# Designing a minibinder for an Apple domain of factor XI

A histidine, whose ring can both pack against other side chains and form hydrogen bonds, sits on a short helix in an Apple domain of human coagulation factor XI. The surface around it is the site for a 93-residue minibinder. The structures here are computed, not measured, so every effect on binding drawn from them is a prediction.

Target sequence: CNKDIYVDLDMKGINYNSSVAKSAQECQERCTDDVHCHFFTYATRQFPSLEHRNICLLKHTQTGTPTRITKLDKVVSGFSLKSC

Starting binder sequence: QLNFDYLNNPNQVENAIKNPPSKKEIKKKIKKLERYIKIAKKQGKKRLEKKIKKAHHYGKKALKSYDDKKKFKKYLKKFYKSMEEIAYYGALQ

Folding the sequences together gives this model.
């Protein structure tokens, strides 16, 4: 399983769930607990778009891996830990 | 389509304050925002349209106050912060 946390990187996929979370860790826990989630992106409270601050985005793809990885300041991305 | 190149330059607001754009450059950006307002309207993206209109408003304010050093700096900062917000909003959509 991949426990790494990717700072300032957005892992692209289908954003199927959006919710407020206190931390990237909480967002990862939600992804790990949700059977549909493969990976997540968490926008921190410093994220320039006000509507996305503290937002946990749960994502999936057909392959289970991101379609693209792009630089994006003030987000954190990571994988579901279900396989751990 | 909106250009998200701002995401590769984290200090764009600060850099614009240090090296202010010319009137011509500001006018060019305002015209680009006007095109983007039309595109956002056509696509029914109301939140995006509202954010672009905010940047357009501050761009016009900066242009109007170009020769007032204090007001220009204030509105230029708001202009670039608003454009940054558009870029970051679009990146997570």

That histidine is the target's H52. In the starting design, the binder's Y89, on helix 4, rests against it, and the terminal Q93 hydrogen-bonds to it. Also on helix 4, L92 nestles among the target's F47, H52, L57 and L72, while Y88 covers the target's F47, P48, L72 and D73. The binder's A91 and L92 make backbone hydrogen bonds to the target's K12 and N15, respectively. From binder helix 3, R47 and K51 form salt bridges with the target's E51. This design is the first running best.

## Helix 4 and the binder's N-terminal loop

Problem: How does a variant with E85S and Y89I, both in binder helix 4, compare with the start?

Solution: Predicted affinity is far lower. E85 grazes the target's P48, S49 and L50, and Y89 lies against H52, but the variant cannot be placed reliably on the target. A branched isoleucine may be a poor substitute for a flat ring, though the two mutations are not separated.

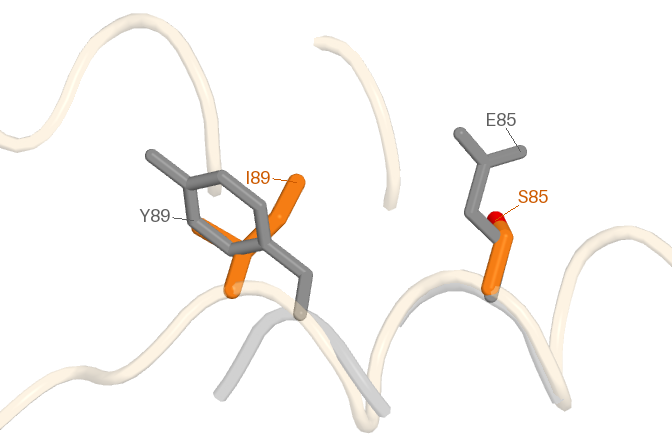
Y89I and E85S, with the old binder overlaid on the new pose; in the close-ups, old side chains are gray, new ones orange, and any target residues blue. In every panel, a dashed line is a polar contact in that particular model; the text goes by what most predictions agree on, which may be fewer bonds.

Problem: What happens when helix 4 takes E85H, Y89G and A91Q together?

Solution: The set is predicted to destabilize the complex greatly, and no dependable binding mode emerges. Glycine removes the ring beside the target's H52 and tends to loosen helices, while glutamine may crowd the spot where A91 meets the target's K12 and L72. Any of the three could contribute.

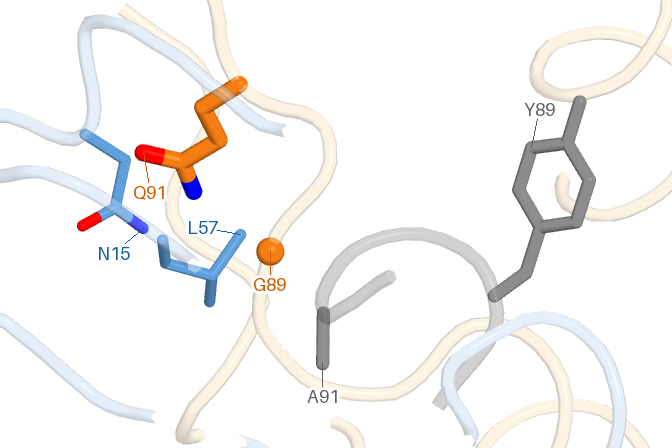
A91Q and Y89G with the target's N15 and L57, the old binder overlaid on the new pose.

Problem: Does F72L, earlier in binder helix 4, make a difference?

Solution: Predicted affinity is about the same, and the mutation is not kept. Neither side chain has a lasting contact with the target. The backbone hydrogen bond from the binder's L92 to the target's N15 disappears, which suggests it is dispensable.

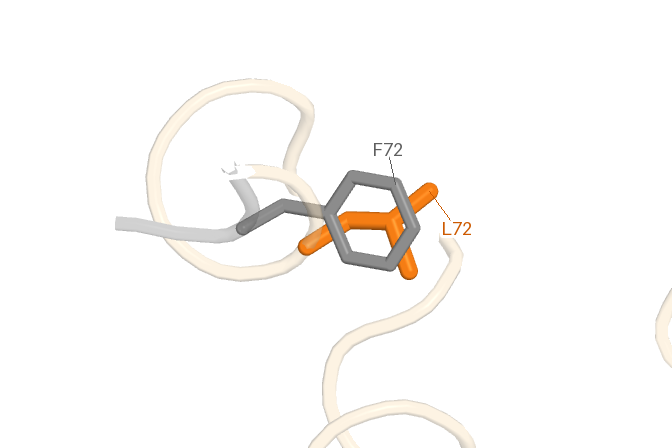
F72L in the binder.

Problem: What do L2F and L7A do in the binder's N-terminal loop?

Solution: Their predicted effect is slightly negative. Position 2 stays clear of the target with either residue. L7 brushes the target's L72, whereas the smaller alanine settles against K71, so a new contact need not mean a better design.

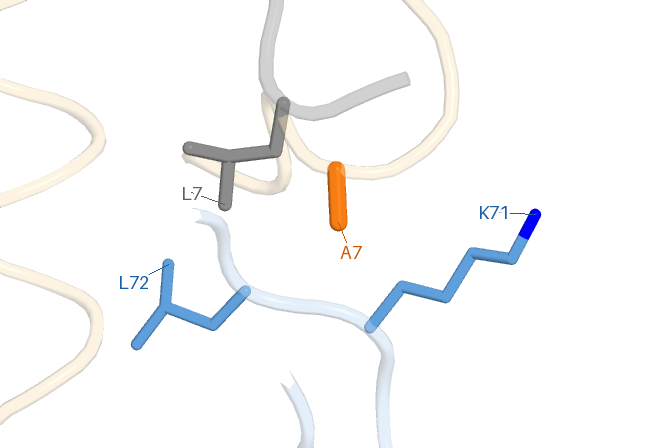
L7A with the target's K71 and L72.

## Helices 3 and 4 and the C-terminus

Problem: How does the binder fare with Y88I in helix 4 and Q93Y at its tip?

Solution: The pair is expected to reduce affinity sharply. It replaces both the ring spanning the target's F47, P48, L72 and D73 and the glutamine bonded to H52, leaving the binder's placement uncertain. Isoleucine plausibly covers that broad patch less well, but Q93Y may share the blame.

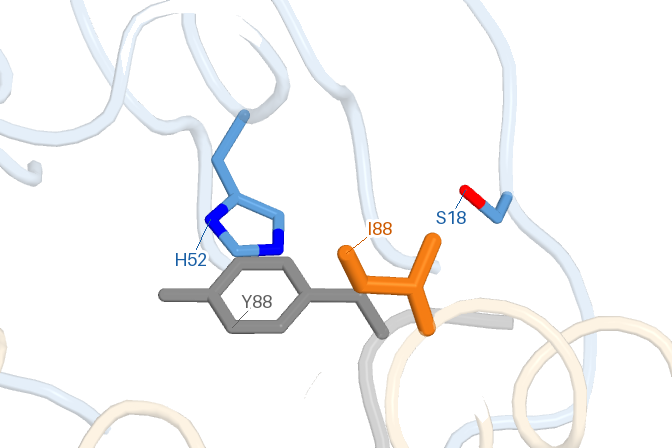
Y88I with the target's S18 and H52, the old binder superimposed on the new pose.

Problem: What comes of G59A in binder helix 3?

Solution: The predicted effect is neutral, and the start remains the running best. Alanine generally suits a helix better than glycine, but neither engages the target here. Elsewhere, the binder's E84 loses its contact with the target's P48 at no evident cost.

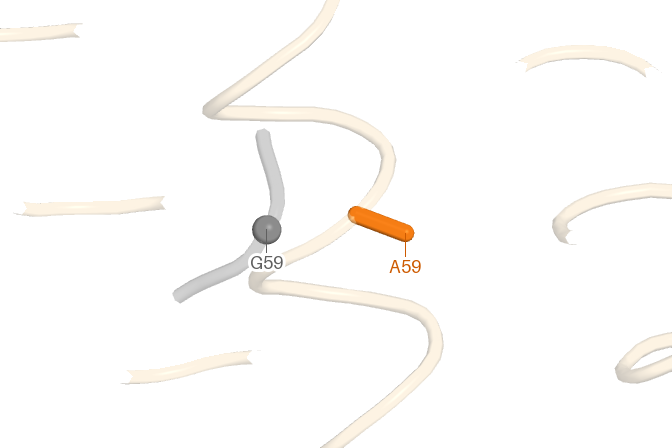
G59A in the binder.

Problem: What does Y88E do on its own in helix 4?

Solution: Predicted affinity is much lower, with no trustworthy docked arrangement. This variant isolates position 88. The likely reason is that glutamate gives up the aromatic surface lying on the target's F47, P48 and L72 and brings a negative charge toward D73.

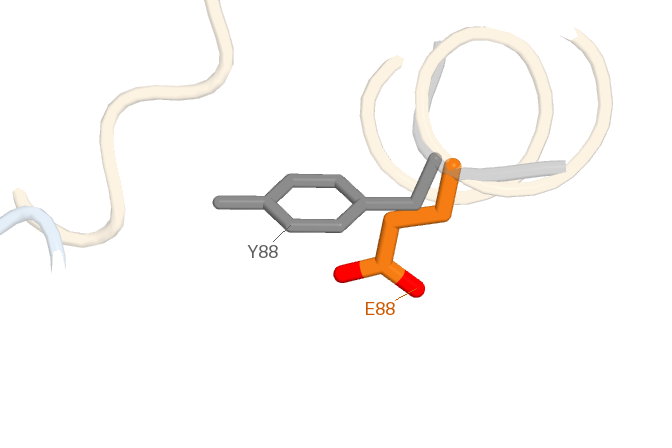
Y88E, with the old binder laid over the new pose.

Problem: How do the neighboring helix 4 mutations Y88V and Y89K perform?

Solution: Their predicted effect is strongly negative. Both rings are gone, one from the patch around the target's F47 and one from H52, and the binder finds no convincing position. Valine is hydrophobic but perhaps too small, although its effect cannot be separated from the lysine's.

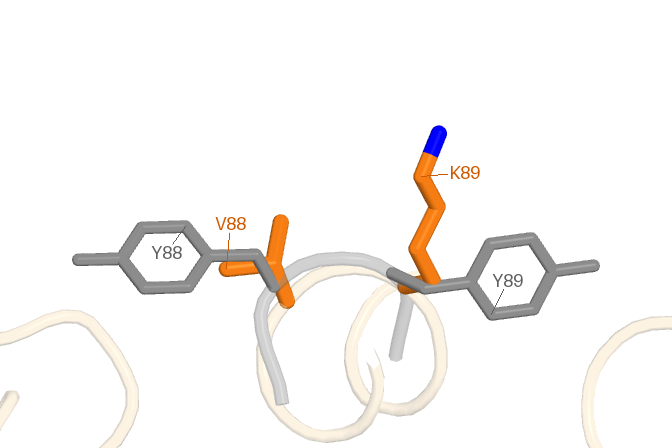
Y88V and Y89K, with the old binder overlaid on the new pose.

Problem: What follows from E85K and A87N in the same helix?

Solution: They are expected to reduce affinity greatly, and the bound geometry becomes unreliable. The original contacts do not explain this, since E85 only skims the target and A87 has no consistent contact with it. Asparagine's low preference for helices is one possibility.

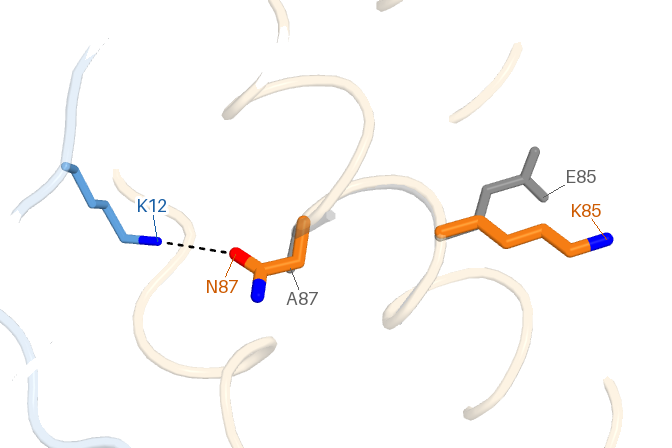
E85K and A87N with the target's K12, the old binder superimposed on the new pose.

Problem: Where does pairing E84I with Y89K in helix 4 lead?

Solution: The pair is predicted to destabilize the complex severely. E84 leans on the target's P48 and Y89 on H52, but their replacements cannot be located with confidence. Repeated losses in variants lacking Y89 suggest that its ring matters, without proving it.

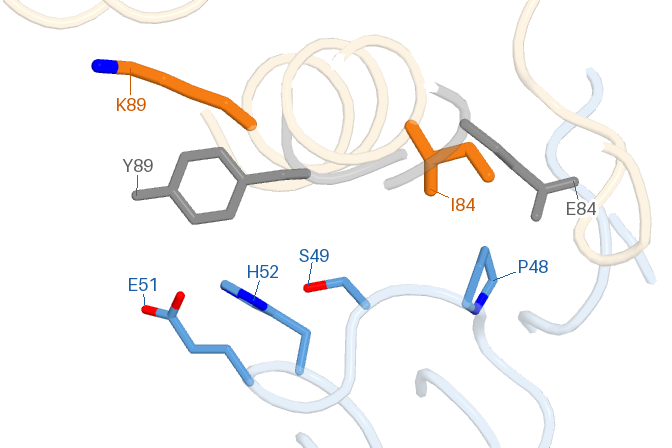
E84I and Y89K with the target's P48, S49, E51 and H52.

Problem: What is the result of R47D in binder helix 3 with Y88E and L92E in helix 4?

Solution: Predicted affinity is far lower, and no clear binding mode remains. Aspartate could repel the target's E51, formerly R47's salt-bridge partner, and L92E would bury a charge among the target's F47, L57 and L72. Y88E alone already causes a large predicted loss, so the cost of the others is unknown.

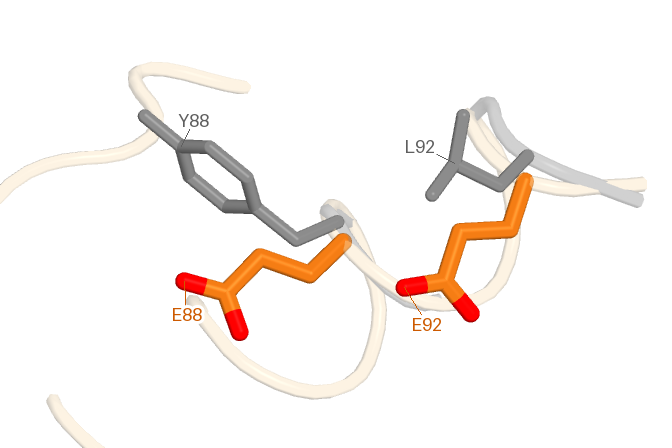
L92E and Y88E, with the old binder laid over the new pose.

Problem: How does G90L, near the end of helix 4, affect the design?

Solution: It is expected to enhance affinity, and this variant becomes the running best. Neither glycine nor leucine makes steady contact with the target, so contacts offer no explanation. Leucine's greater helix preference may steady the turn carrying the binder's Y88, Y89 and L92.

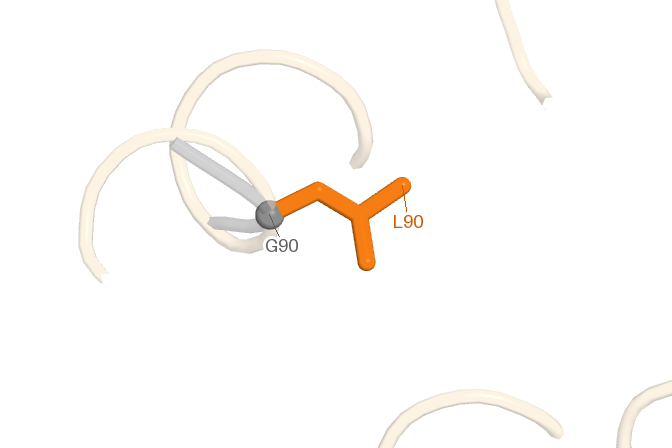
G90L in the binder.

## The interface rim and positions beyond it

Problem: With G90L carried forward, what does L2F alone do in the N-terminal loop?

Solution: Predicted affinity is essentially unchanged, so the running best stands. Position 2 still does not engage the target. The binder's E85 gains packing with the target's L50 and Y88 a hydrogen bond to D73, while L92 loses its bond to N15.

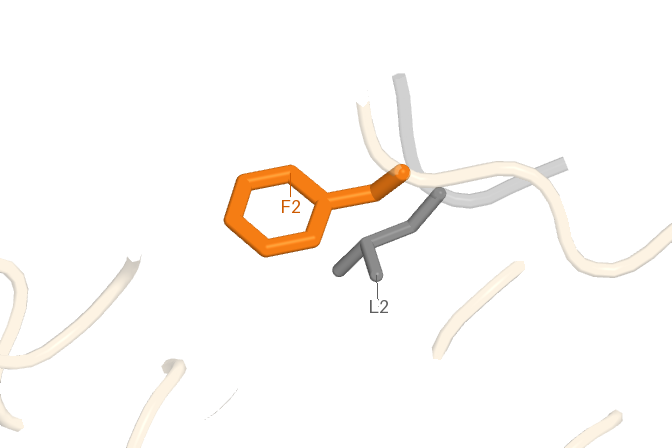
L2F in the binder.

Problem: What about E85K by itself in helix 4?

Solution: The predicted effect is negligible, and it is not adopted. Glutamate rests on the target's P48 and S49, which lysine only grazes. The binder also loses R47's salt bridge to E51 and E84's contact with P48. This tolerance points toward A87N in the earlier pairing, though G90L was absent then.

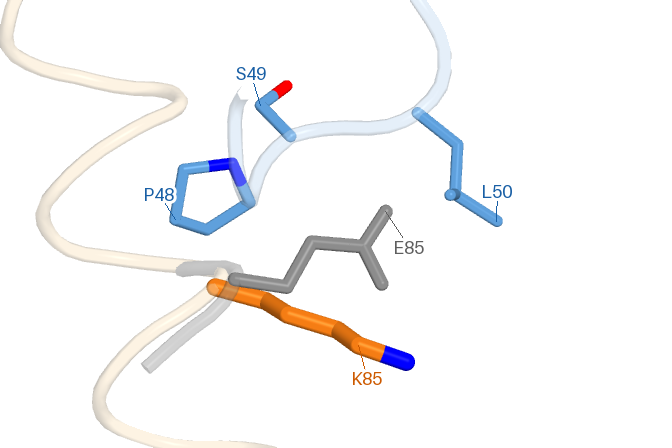
E85K with the target's P48, S49 and L50.

Problem: How do L7A and N8R in the binder's loop combine with F72L in its helix 4?

Solution: Predicted affinity is higher, and all three enter the running best. Unlike N8, the long arginine hydrogen-bonds to the backbone of the target's K71. Position 7 gives up its light touch on the target's L72, and binder position 72 stays out of contact. Elsewhere, Y88 gains a hydrogen bond to the target's D73, and L92 loses its bond to N15. N8R is a plausible contributor, but it is not tested alone.

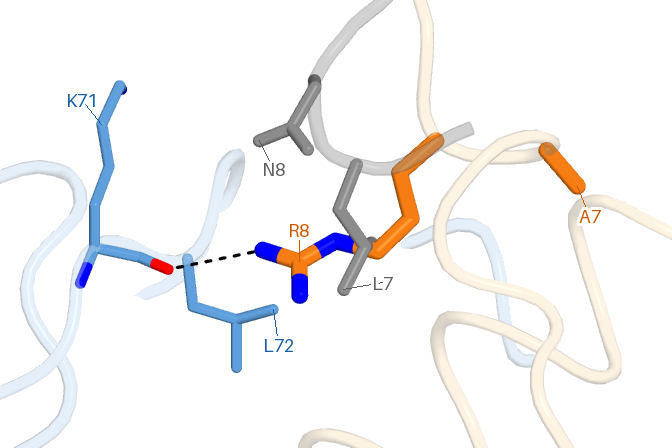
N8R and L7A with the target's K71 and L72, the old binder overlaid on the new pose.

Problem: What does adding L2F and K45L, both in binder loops, do?

Solution: The pair is predicted to stabilize the complex slightly, and both are carried forward. Neither position holds a contact with the target before or after, so the interface does not account for the gain.

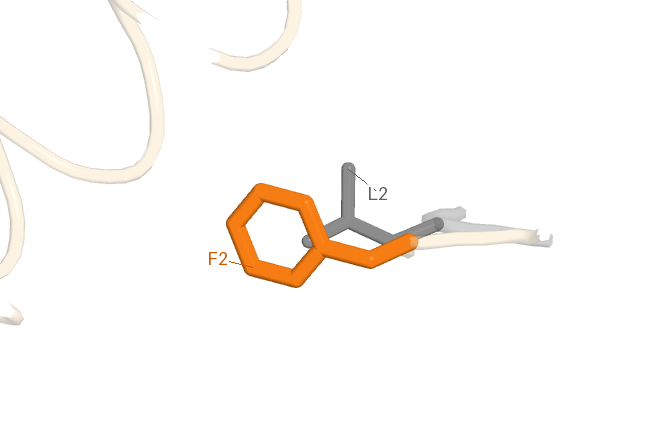
L2F in the binder.

Problem: How does the running best respond to R8F in its N-terminal loop?

Solution: Predicted affinity holds roughly level, and R8 stays. Phenylalanine cannot keep the bond to the target's K71 backbone and merely brushes L72; Y88's bond to D73 also goes. New interactions may compensate, as the binder's K51 packs against E51, L92 bonds to N15 and Q93 bonds to H52.

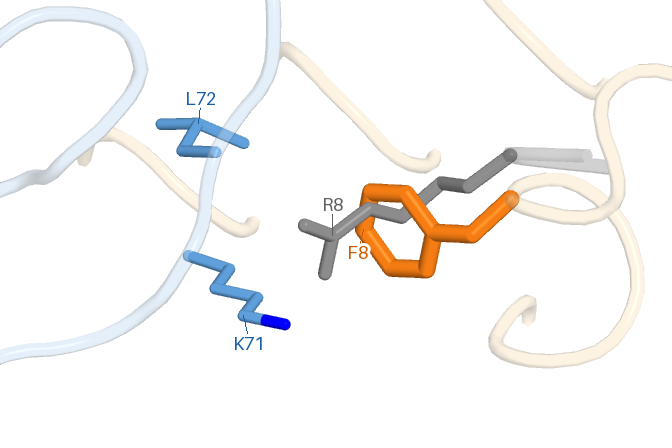
R8F with the target's K71 and L72.

## The surface around the target's H52

Problem: What happens with Y89N in helix 4 and Q93Y at the C-terminus?

Solution: The predicted effect is strongly negative, despite many new contacts. Y89 lies against the target's E51 and H52; asparagine still touches H52 and hydrogen-bonds to it, S49 and E51. Where Q93 only skims the surface, tyrosine bonds to the target's N15 and H52 and packs against H52 and L57.

Elsewhere, the binder's N3 and D5 reach the target's R68 and L92 meets A43, while R8, E84 and E85 lose their contacts with K71, P48 and S49. These shifts do not clearly explain the result, though exposed hydrogen bonds, which compete with water, may repay little of the lost ring packing.

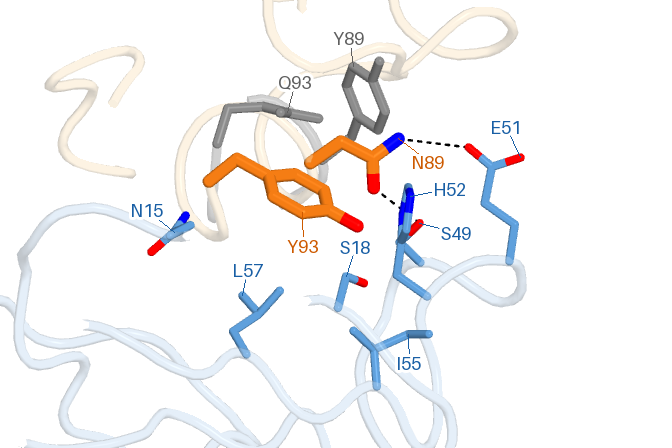
Q93Y and Y89N with target residues including N15, S49, E51, H52 and L57.

Problem: How does R8I in the loop fare alongside E85K and L92K in helix 4?

Solution: The set is expected to reduce affinity steeply, and it is not kept. R8's bond to the target's K71, E85's contact with S49 and L92's hydrophobic seat give way to an uncertain placement. Because E85K and another mutation at position 8 are each tolerated, suspicion falls on L92K, which would put a charge among the target's F47, L57 and L72.

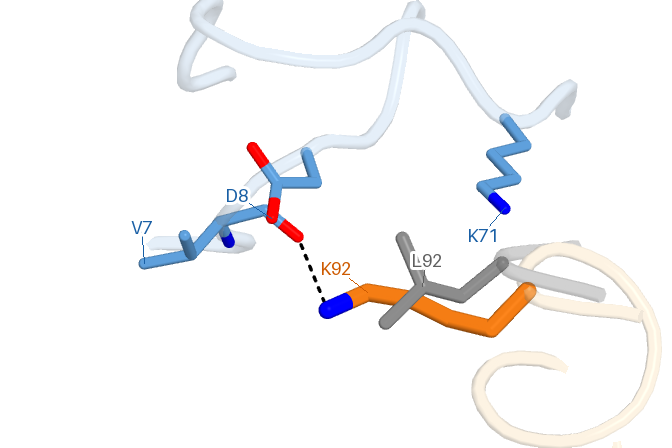
L92K with the target's V7, D8 and K71, the old binder superimposed on the new pose.

## The interface as a whole

The overall best design carries L2F, L7A, N8R, K45L, F72L and G90L. Its predicted affinity is far higher than that of the start, and its interface is modeled with moderate confidence.

Final binder sequence: QFNFDYARNPNQVENAIKNPPSKKEIKKKIKKLERYIKIAKKQGLKRLEKKIKKAHHYGKKALKSYDDKKKLKKYLKKFYKSMEEIAYYLALQ

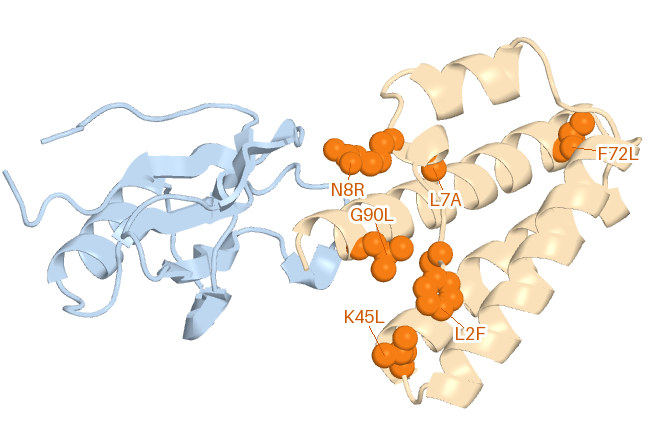
The final complex, with the target pale blue, the binder pale orange and side chains that differ from the start as orange spheres.

The predictions favor a binder whose helix 4 carries the interface. They favor tyrosine at 88, covering the target's F47, P48 and L72 and able to hydrogen-bond to D73. They also support an aromatic ring at 89 against H52, a small residue at 91 beside K12 and L72, and leucine at 92 among F47, H52, L57 and L72, although the evidence for these three comes only from combined mutations.

The rim appears more forgiving. The best design keeps positive side chains at binder positions 47 and 51 opposite the target's E51, and arginine at 8 near K71, yet positions 8 and 85 each accept a very different residue. Leucine is favored over glycine at 90, even without a target contact. The predictions argue against charge at 88 and probably 92, against trading either tyrosine for a smaller side chain, and, more tentatively, against helix-weakening residues near the end of helix 4.